# Fitting a minibinder to an exposed strand of a UrcA family protein

The site on this UrcA family protein poses a mixed chemical problem. An exposed strand offers backbone hydrogen bonds, but its side chains mix arginines with hydrophobic residues, and the helix beside it carries aspartates. A binder has to accommodate both charges and a nonpolar surface within a small space.

Target sequence: MKNLVPAALALGVSLTAFPAQALEHRIALDHPDGPITADYRGAVSLETRQTGSAGPGGRAATLRCDWSVSLSVERTAIRGTALTARRSMTREGALKGSAPGWCSKSRDGIERIVEARRDSLREAMMAIVAQDRDAILVDADDARQRTRTDKEA

Starting minibinder, 66 residues: GESFHEEFYDDNGNLVGQFFLKEDKSFLPEFEKAIKEVKELIKKYDSDDLKEFLKEIEKMYEEVKQ

This is the structural model for those sequences.
Amino acid sequence: MKNLVPAALALGVSLTAFPAQALEHRIALDHPDGPITADYRGAVSLETRQTGSAGPGGRAATLRCDWSVSLSVERTAIRGTALTARRSMTREGALKGSAPGWCSKSRDGIERIVEARRDSLREAMMAIVAQDRDAILVDADDARQRTRTDKEA
Amino acid sequence: GESFHEEFYDDNGNLVGQFFLKEDKSFLPEFEKAIKEVKELIKKYDSDDLKEFLKEIEKMYEEVKQ
Repeated sequence: MKNLVPAALALGVSLTAFPAQALEHRIALDHPDGPITADYRGAVSLETRQTGSAGPGGRAATLRCDWSVSLSVERTAIRGTALTARRSMTREGALKGSAPGWCSKSRDGIERIVEARRDSLREAMMAIVAQDRDAILVDADDARQRTRTDKEA
Repeated sequence: GESFHEEFYDDNGNLVGQFFLKEDKSFLPEFEKAIKEVKELIKKYDSDDLKEFLKEIEKMYEEVKQ
């Protein structure tokens, strides 16, 4: 019974947040329409799904706990324009696994696996940040080239 | 896969547009709706962020259609 478990728990699915693996990262970028300050906030979440059957007489004969980790990165950009844009980027299945038995009994072990991967999950979230930053920089370069061409013509 | 959720807020903090999209053929109707809605928002707000977002989702839409 976790405070962060949504109503989806009633459907045999559980979600867990990992605050210790959260990411906060700020960058400043040059842009021809003005400087951009981009704030990135990343989070790691675990989804578990109870599968299999309890077996004859209620025994845990074929029960498995399937689990999957998702990464999410939220960007808020400040460009000094009339609107503020916010983007959330999600990568599902950054880690996956299956454990025998009830998810409630497997949870501590699964959480230890996720915690052991803290650095690699943070690196994966930073890769999402870098990809987004590079896309912004490409757009800025394209805008600069158009401005230069117009002046020199 | 990967998905994203884009939100646009005015100076008072009011949400004026939001879009949930995924690079998947099942989202083609959502792309079409988003493109239309962003074009309408650009008429109202003259925002460079909206214009860049329109270019981005139009490119994604054409790539997903292939």

The binder's first strand pairs with the target's, with binder S3, H5, E7 and Y9 making backbone hydrogen bonds to target T90, S88, R86 and T84. The binder's second helix and the loop before it supply most other contacts. All structures and binding changes here are computed predictions, not experimental observations. Each round edits the best design so far, called the template.

## The hydrophobic patch at target L83

Round 1 combines F8K with Y45F, and the predicted effect is strongly negative. In the template, strand residue F8 rests on target L83 and A85, and loop residue Y45 also covers L83. The variant cannot be placed reliably. Putting a charge on this patch is a plausible cause, though Y45 also loses its hydroxyl.

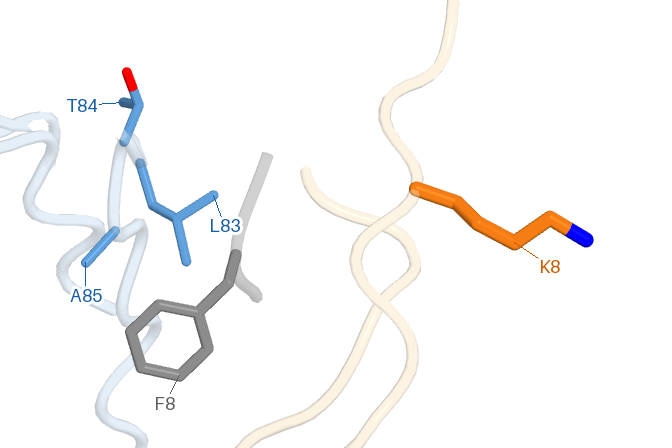
F8K overlaid on the template's pose near target L83 and A85, with the old side chain gray, the new one orange and target residues blue. Each close-up shows one of several predicted models, with close polar atoms joined by dashes; some don't hold up in repeat predictions, and the text doesn't count them.

Round 2 pairs F8K with V16I, for a predicted loss. K8 still reaches target A85 but leaves L83, and I16, on the second strand, keeps no stable contact where valine met L83. Binder Y45, S47 and L50 also leave that leucine, while Y9 picks it up. The phenylalanine may help organize the whole cluster.

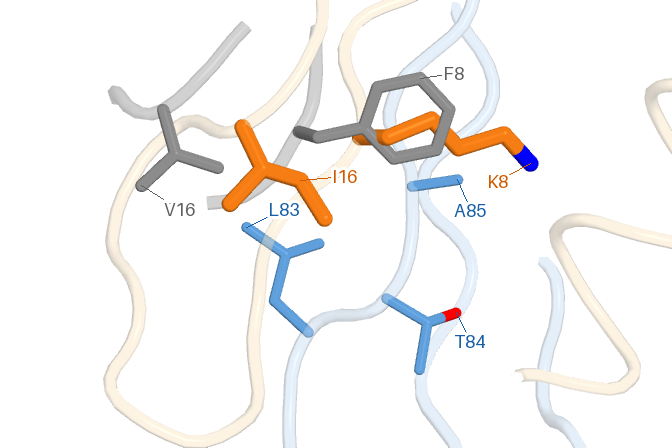
F8K and V16I beside target L83, T84 and A85.

Round 3 makes D10E, L50F and E56S, and the predicted effect is negative. Loop position 10 stays peripheral. In the helix, F50 fails to hold leucine's contact with target L83, and S56 gives up a salt bridge to target R87. Binder F8, V16 and Y45 lose L83 too, suggesting that the bulkier ring disturbs their packing despite new contacts elsewhere.

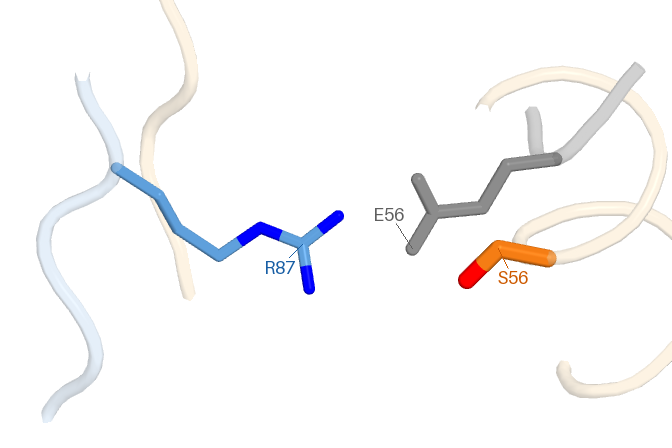
E56S beside target R87.

## The paired strand and the neighboring acidic helix

In round 4, E6P and D10T bring a predicted loss. Binder E6 normally lies against target R87 and forms a salt bridge with it, while D10 only grazes the target. No dependable pose emerges, but proline removes both a charge and a backbone NH, which probably suits this strand poorly.

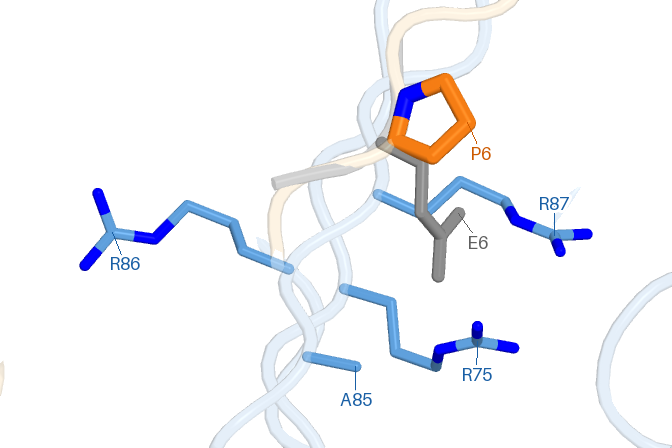
E6P overlaid on the template's pose near target R75 and R87.

Round 5 introduces E2Q, Y9F and E52N, giving a large predicted gain. Q2 trades a salt bridge with target R91 for a hydrogen bond. F9 keeps tyrosine's backbone bond to target T84 and its packing on R86.

The clearest change is in the helix, where E52 sits near the like charge of target D139. Neutral N52 packs against that aspartate and hydrogen-bonds to the backbone of target A135, I136 and D139, while binder K55 gains a salt bridge to target D142. Relieved repulsion is a reasonable explanation, although no edit is isolated. All three enter the template.

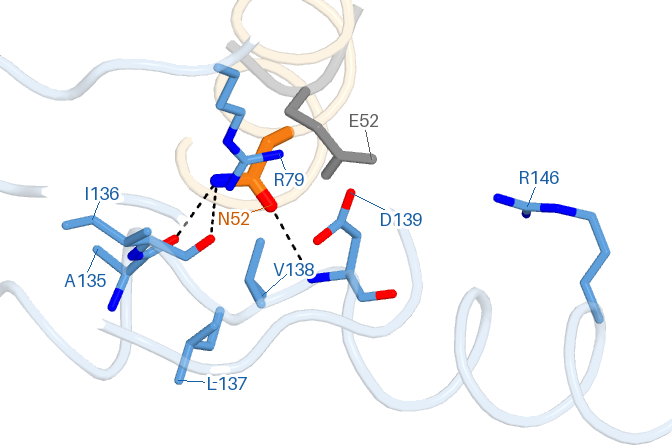
E52N beside target A135, I136 and D139.

Round 6 tries F4L, E6K and L50M, with a large predicted loss. The template uses F4 to cover target R87 and M89, E6 to pair with R87, and L50 to meet L83. The variant's contacts are uncertain, but a lysine facing arginine is an obvious suspect.

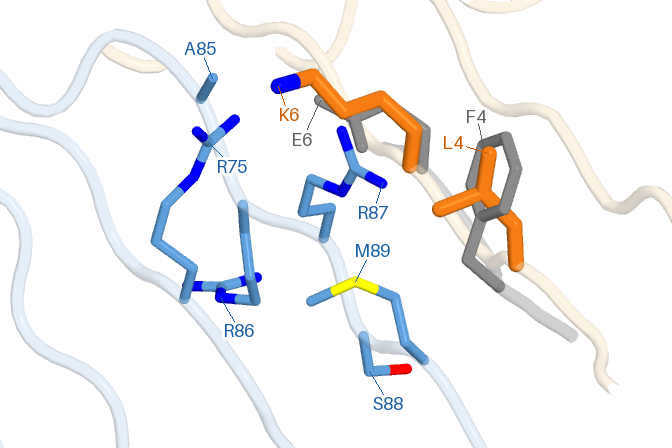
E6K and F4L near target R75, R87 and M89.

For G1L and F4E, in round 7, the predicted effect is strongly negative. Terminal G1 only brushes the target, whereas F4 lies across target R87 and M89. No reliable pose results. Glutamate could in principle pair with the arginine, but it is probably a poor substitute for a ring against methionine.

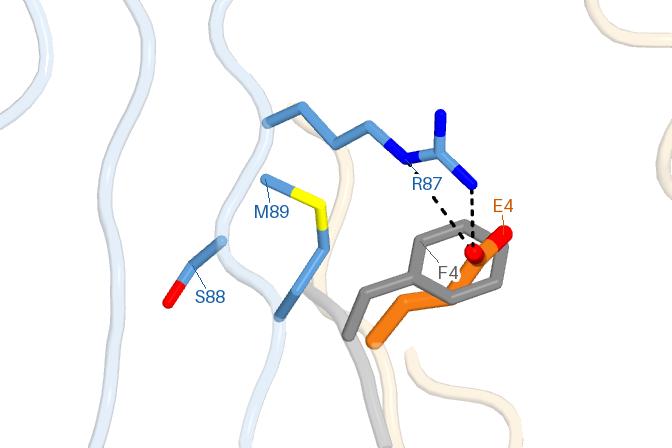
F4E beside target R87, S88 and M89.

## The target loop and the binder's N terminus

Round 8 makes D48N and D49L at the start of the second helix, and the predicted effect is positive. N48 removes a negative charge near target D33. L49 gives up aspartate's salt bridge to target R79 and instead nestles against I78, G80 and T84. Binder E6 adds a bridge to target R75, while K55 loses its bridge to target D142. Less repulsion and more nonpolar packing seem to outweigh the lost pairs, and both edits carry forward.

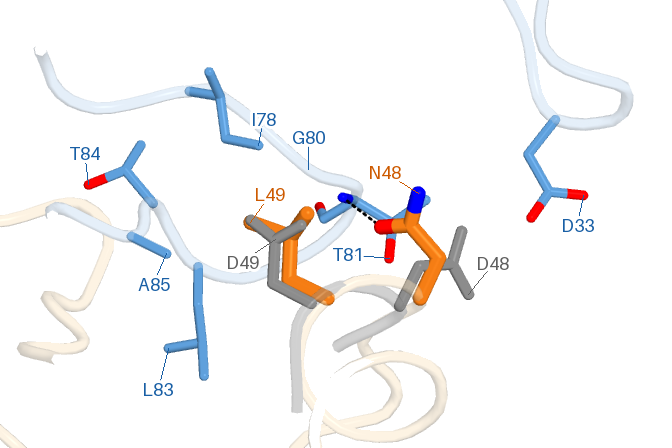
D49L and D48N near target D33, I78, G80 and T84.

Round 9, Q2Y with E7S, yields a predicted gain. Y2 exchanges the hydrogen bond to target R91 for packing against M89, and binder G1 gains a backbone bond to target E92. S7 keeps the backbone bond to target R86 without glutamate's salt bridge. The ring may secure the strand's end and so extend the pairing. This variant becomes the template.

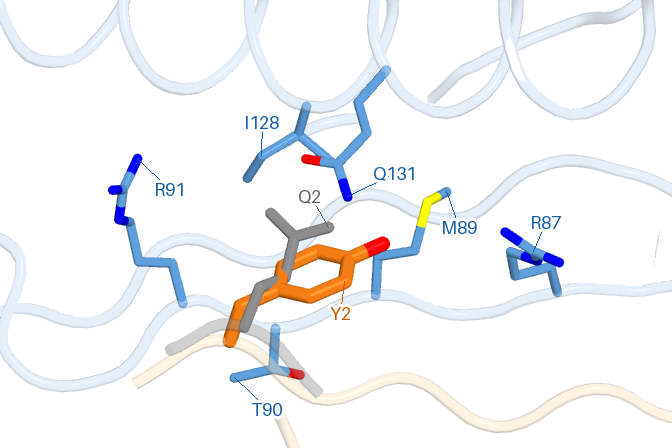
Q2Y beside target M89, R91 and I128.

Round 10 applies Y2T and F53M, and the result is a predicted loss. T2 only skims target M89, and the bond from binder G1 to target E92 disappears, which fits an anchoring role for tyrosine. Helix position 53 makes little target contact with either side chain, though it could matter to the binder's fold.

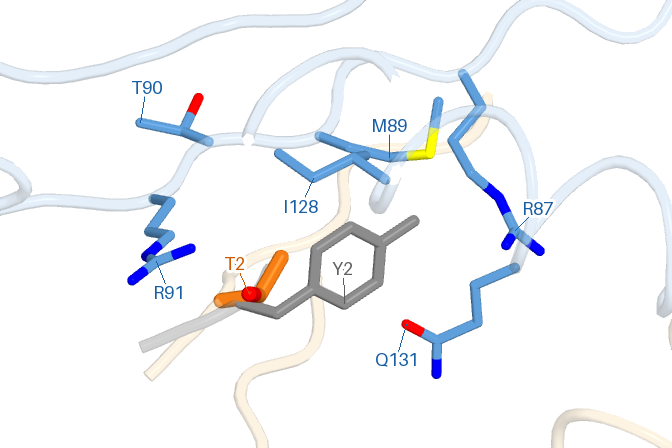
Y2T beside target M89, T90 and R91.

## The binder's second helix

With N52S, F53A and E56Y, round 11 produces a large predicted loss. The shorter S52 loses asparagine's hydrogen bond to the target I136 backbone and its packing on V138. Y56 still meets target A135 but cannot form the salt bridge to R87. A53 remains marginal at the interface and might leave a cavity within the binder. Any of these could contribute.

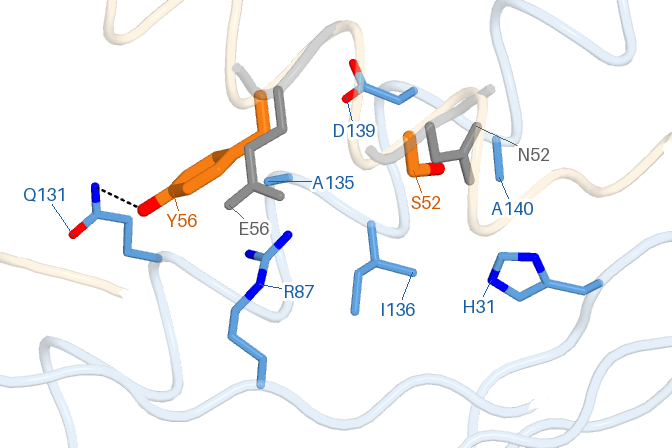
N52S and E56Y near target R87, A135, I136 and D139.

Round 12 combines E23L, L50D and E56R, and its predicted effect is strongly negative. Loop residue E23 has little target contact to lose, but L50 sits on target L83 and E56 pairs with R87. With no trustworthy pose, the inference rests on chemistry: aspartate would face a hydrophobic patch, and arginine another arginine.

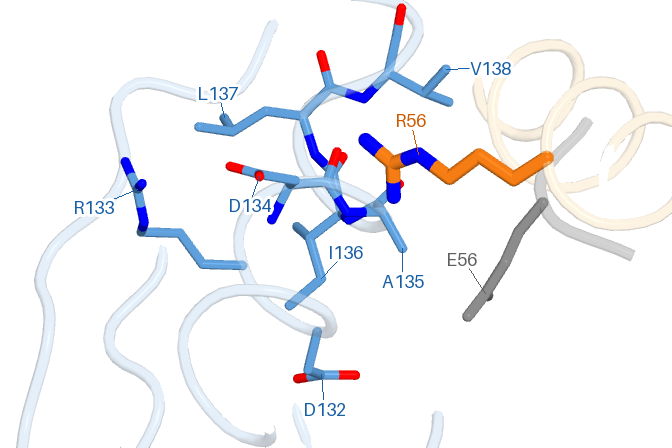
E56R overlaid on the template's pose near target D132, A135 and I136.

Round 13 brings E6H, F8Y and L49S, for a large predicted loss. H6 has a hydrogen bond to target R87 in place of salt bridges to R75 and R87. Y8 keeps target A85 but loses L83. The binder shifts, and S49 lies against target D139 and D142, away from the loop that leucine occupies. The new polar contacts apparently do not repay what is lost.

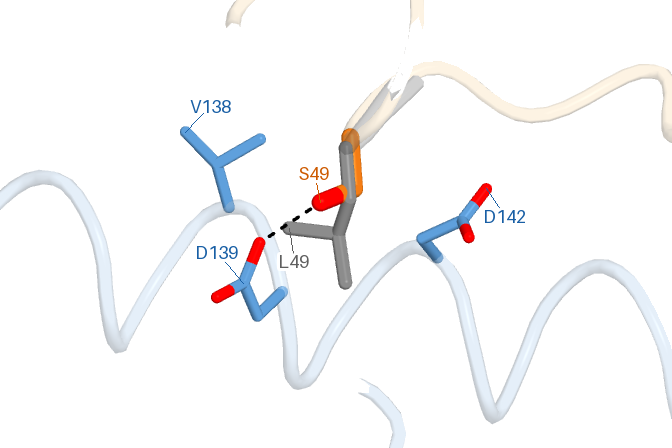
L49S near target V138, D139 and D142, with the old binder overlaid on the new pose.

## The arginines along the target strand

In round 14, the predicted effect of Y2Q and S7R is negative. Q2 contacts target I128 instead of M89, and binder G1 again loses its bond to target E92. R7 preserves the backbone pairing but sets a positive charge beside target R86. Both a looser terminus and repulsion may be involved.

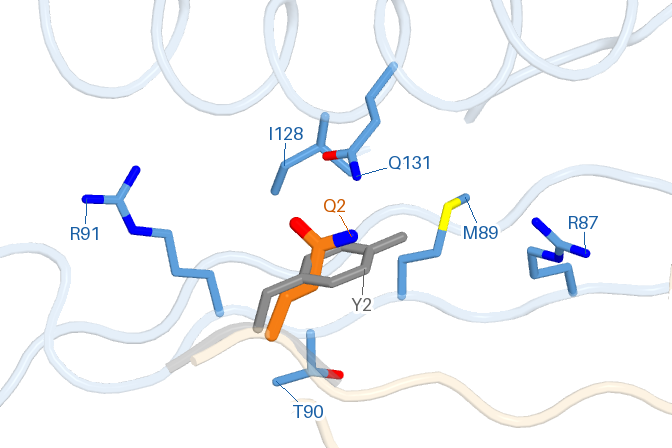
Y2Q near target M89, R91 and I128.

Round 15 tests E6I with Y45W and gives a large predicted loss. Isoleucine suits strands but cannot replace glutamate's bridges to target R75 and R87. Tryptophan may crowd the spot where Y45 meets target A82 and L83. The variant has no well-defined placement, so its contacts cannot settle the matter.

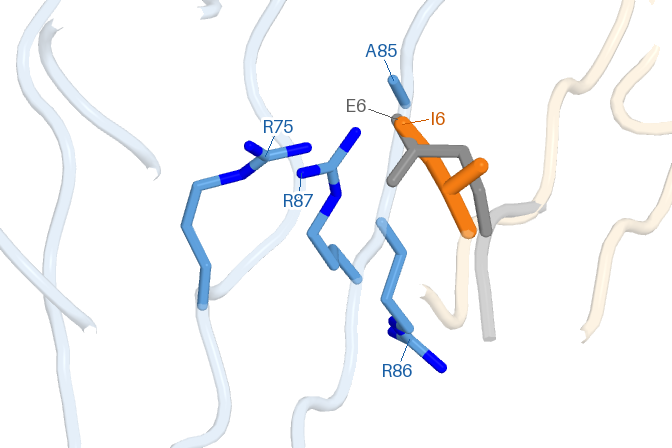
E6I overlaid on the template's pose near target R75 and R87.

Round 16 couples F4Y to E6I, and the predicted effect is again strongly negative. Tyrosine retains the ring that F4 lays on target R87 and M89, yet the pose is once more unresolved. Removal of the E6 salt bridges, shared with the previous round, looks like the common cause.

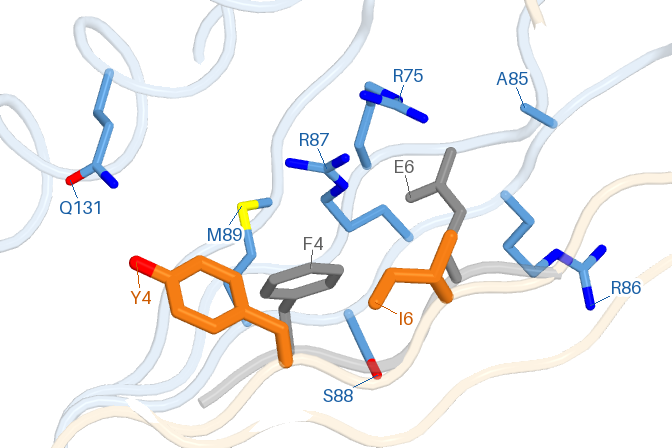
F4Y and E6I overlaid on the template's pose near target R75, R87 and M89.

In round 17, F4Y and E6K lead to a large predicted loss. Y4 keeps its packing on target R87 and M89 and adds a hydrogen bond to Q131, although binder Y2 leaves M89. K6 finds target D139 but sits close to R75 and R87, so former partners become like charges. That points toward the charge reversal without clearing F4Y.

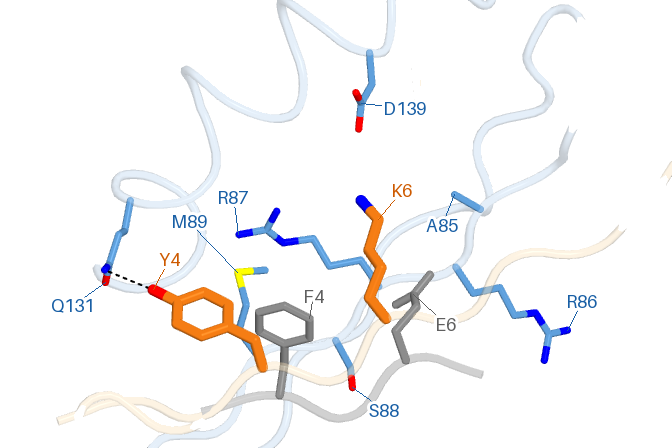
E6K and F4Y near target R87, M89, Q131 and D139.

## The surface around target T84

Round 18 makes F9N, N48I and L49V, with a predicted loss. N9 keeps the backbone bond to target T84 but no longer covers R86. I48 loses the hydrogen bond that N48 makes to target D33 in this template. The shorter V49 touches target T81 instead of I78, G80 and T84. Each edit gives something up, so the cost may be shared.

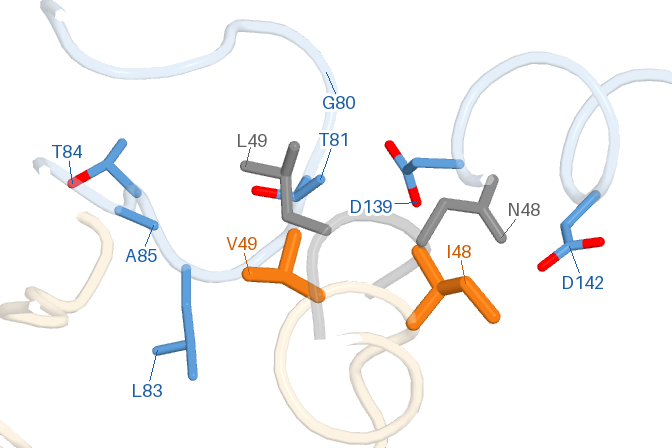
L49V and N48I near target G80, T81, T84 and D139.

## What the target wants from a binder

The best design is the round 9 template, a large predicted gain over the start with a confidently modelled interface. It carries E2Y, E7S, Y9F, D48N, D49L and E52N.

Final sequence: GYSFHESFFDDNGNLVGQFFLKEDKSFLPEFEKAIKEVKELIKKYDSNLLKNFLKEIEKMYEEVKQ

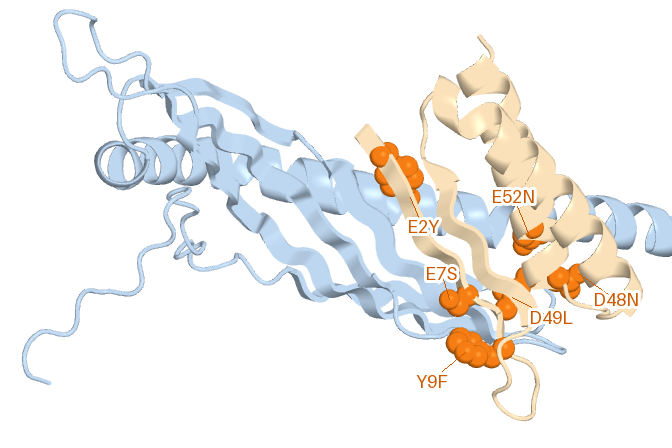
The final complex, with the target pale blue, the binder pale orange and side chains that differ from the start as orange spheres.

The predictions favor a binder strand paired with the target from T84 to E92, through the backbone of binder positions 1, 3, 5, 7 and 9. Side-chain preferences are inferences, since edits always come in groups. Aromatic rings suit this strand: Y2 and F4 at target M89, F8 at L83 and A85, and F9 along R86. Binder Y45 and L50 complete the cover of target L83, and L49 fits the adjoining loop.

Acids are favored selectively. Glutamate suits binder position 6, facing target R75 and R87, and position 56, facing R87, while the starting salt bridges at 2, 7 and 49 are dispensable. Neutral asparagine is favored at binder positions 48 and 52, near target D33 and D139. The predictions argue against positive charges at binder positions 6, 7 and 56, charges at the hydrophobic positions 4, 8 and 50, and smaller side chains at 2, 9, 49 and 52.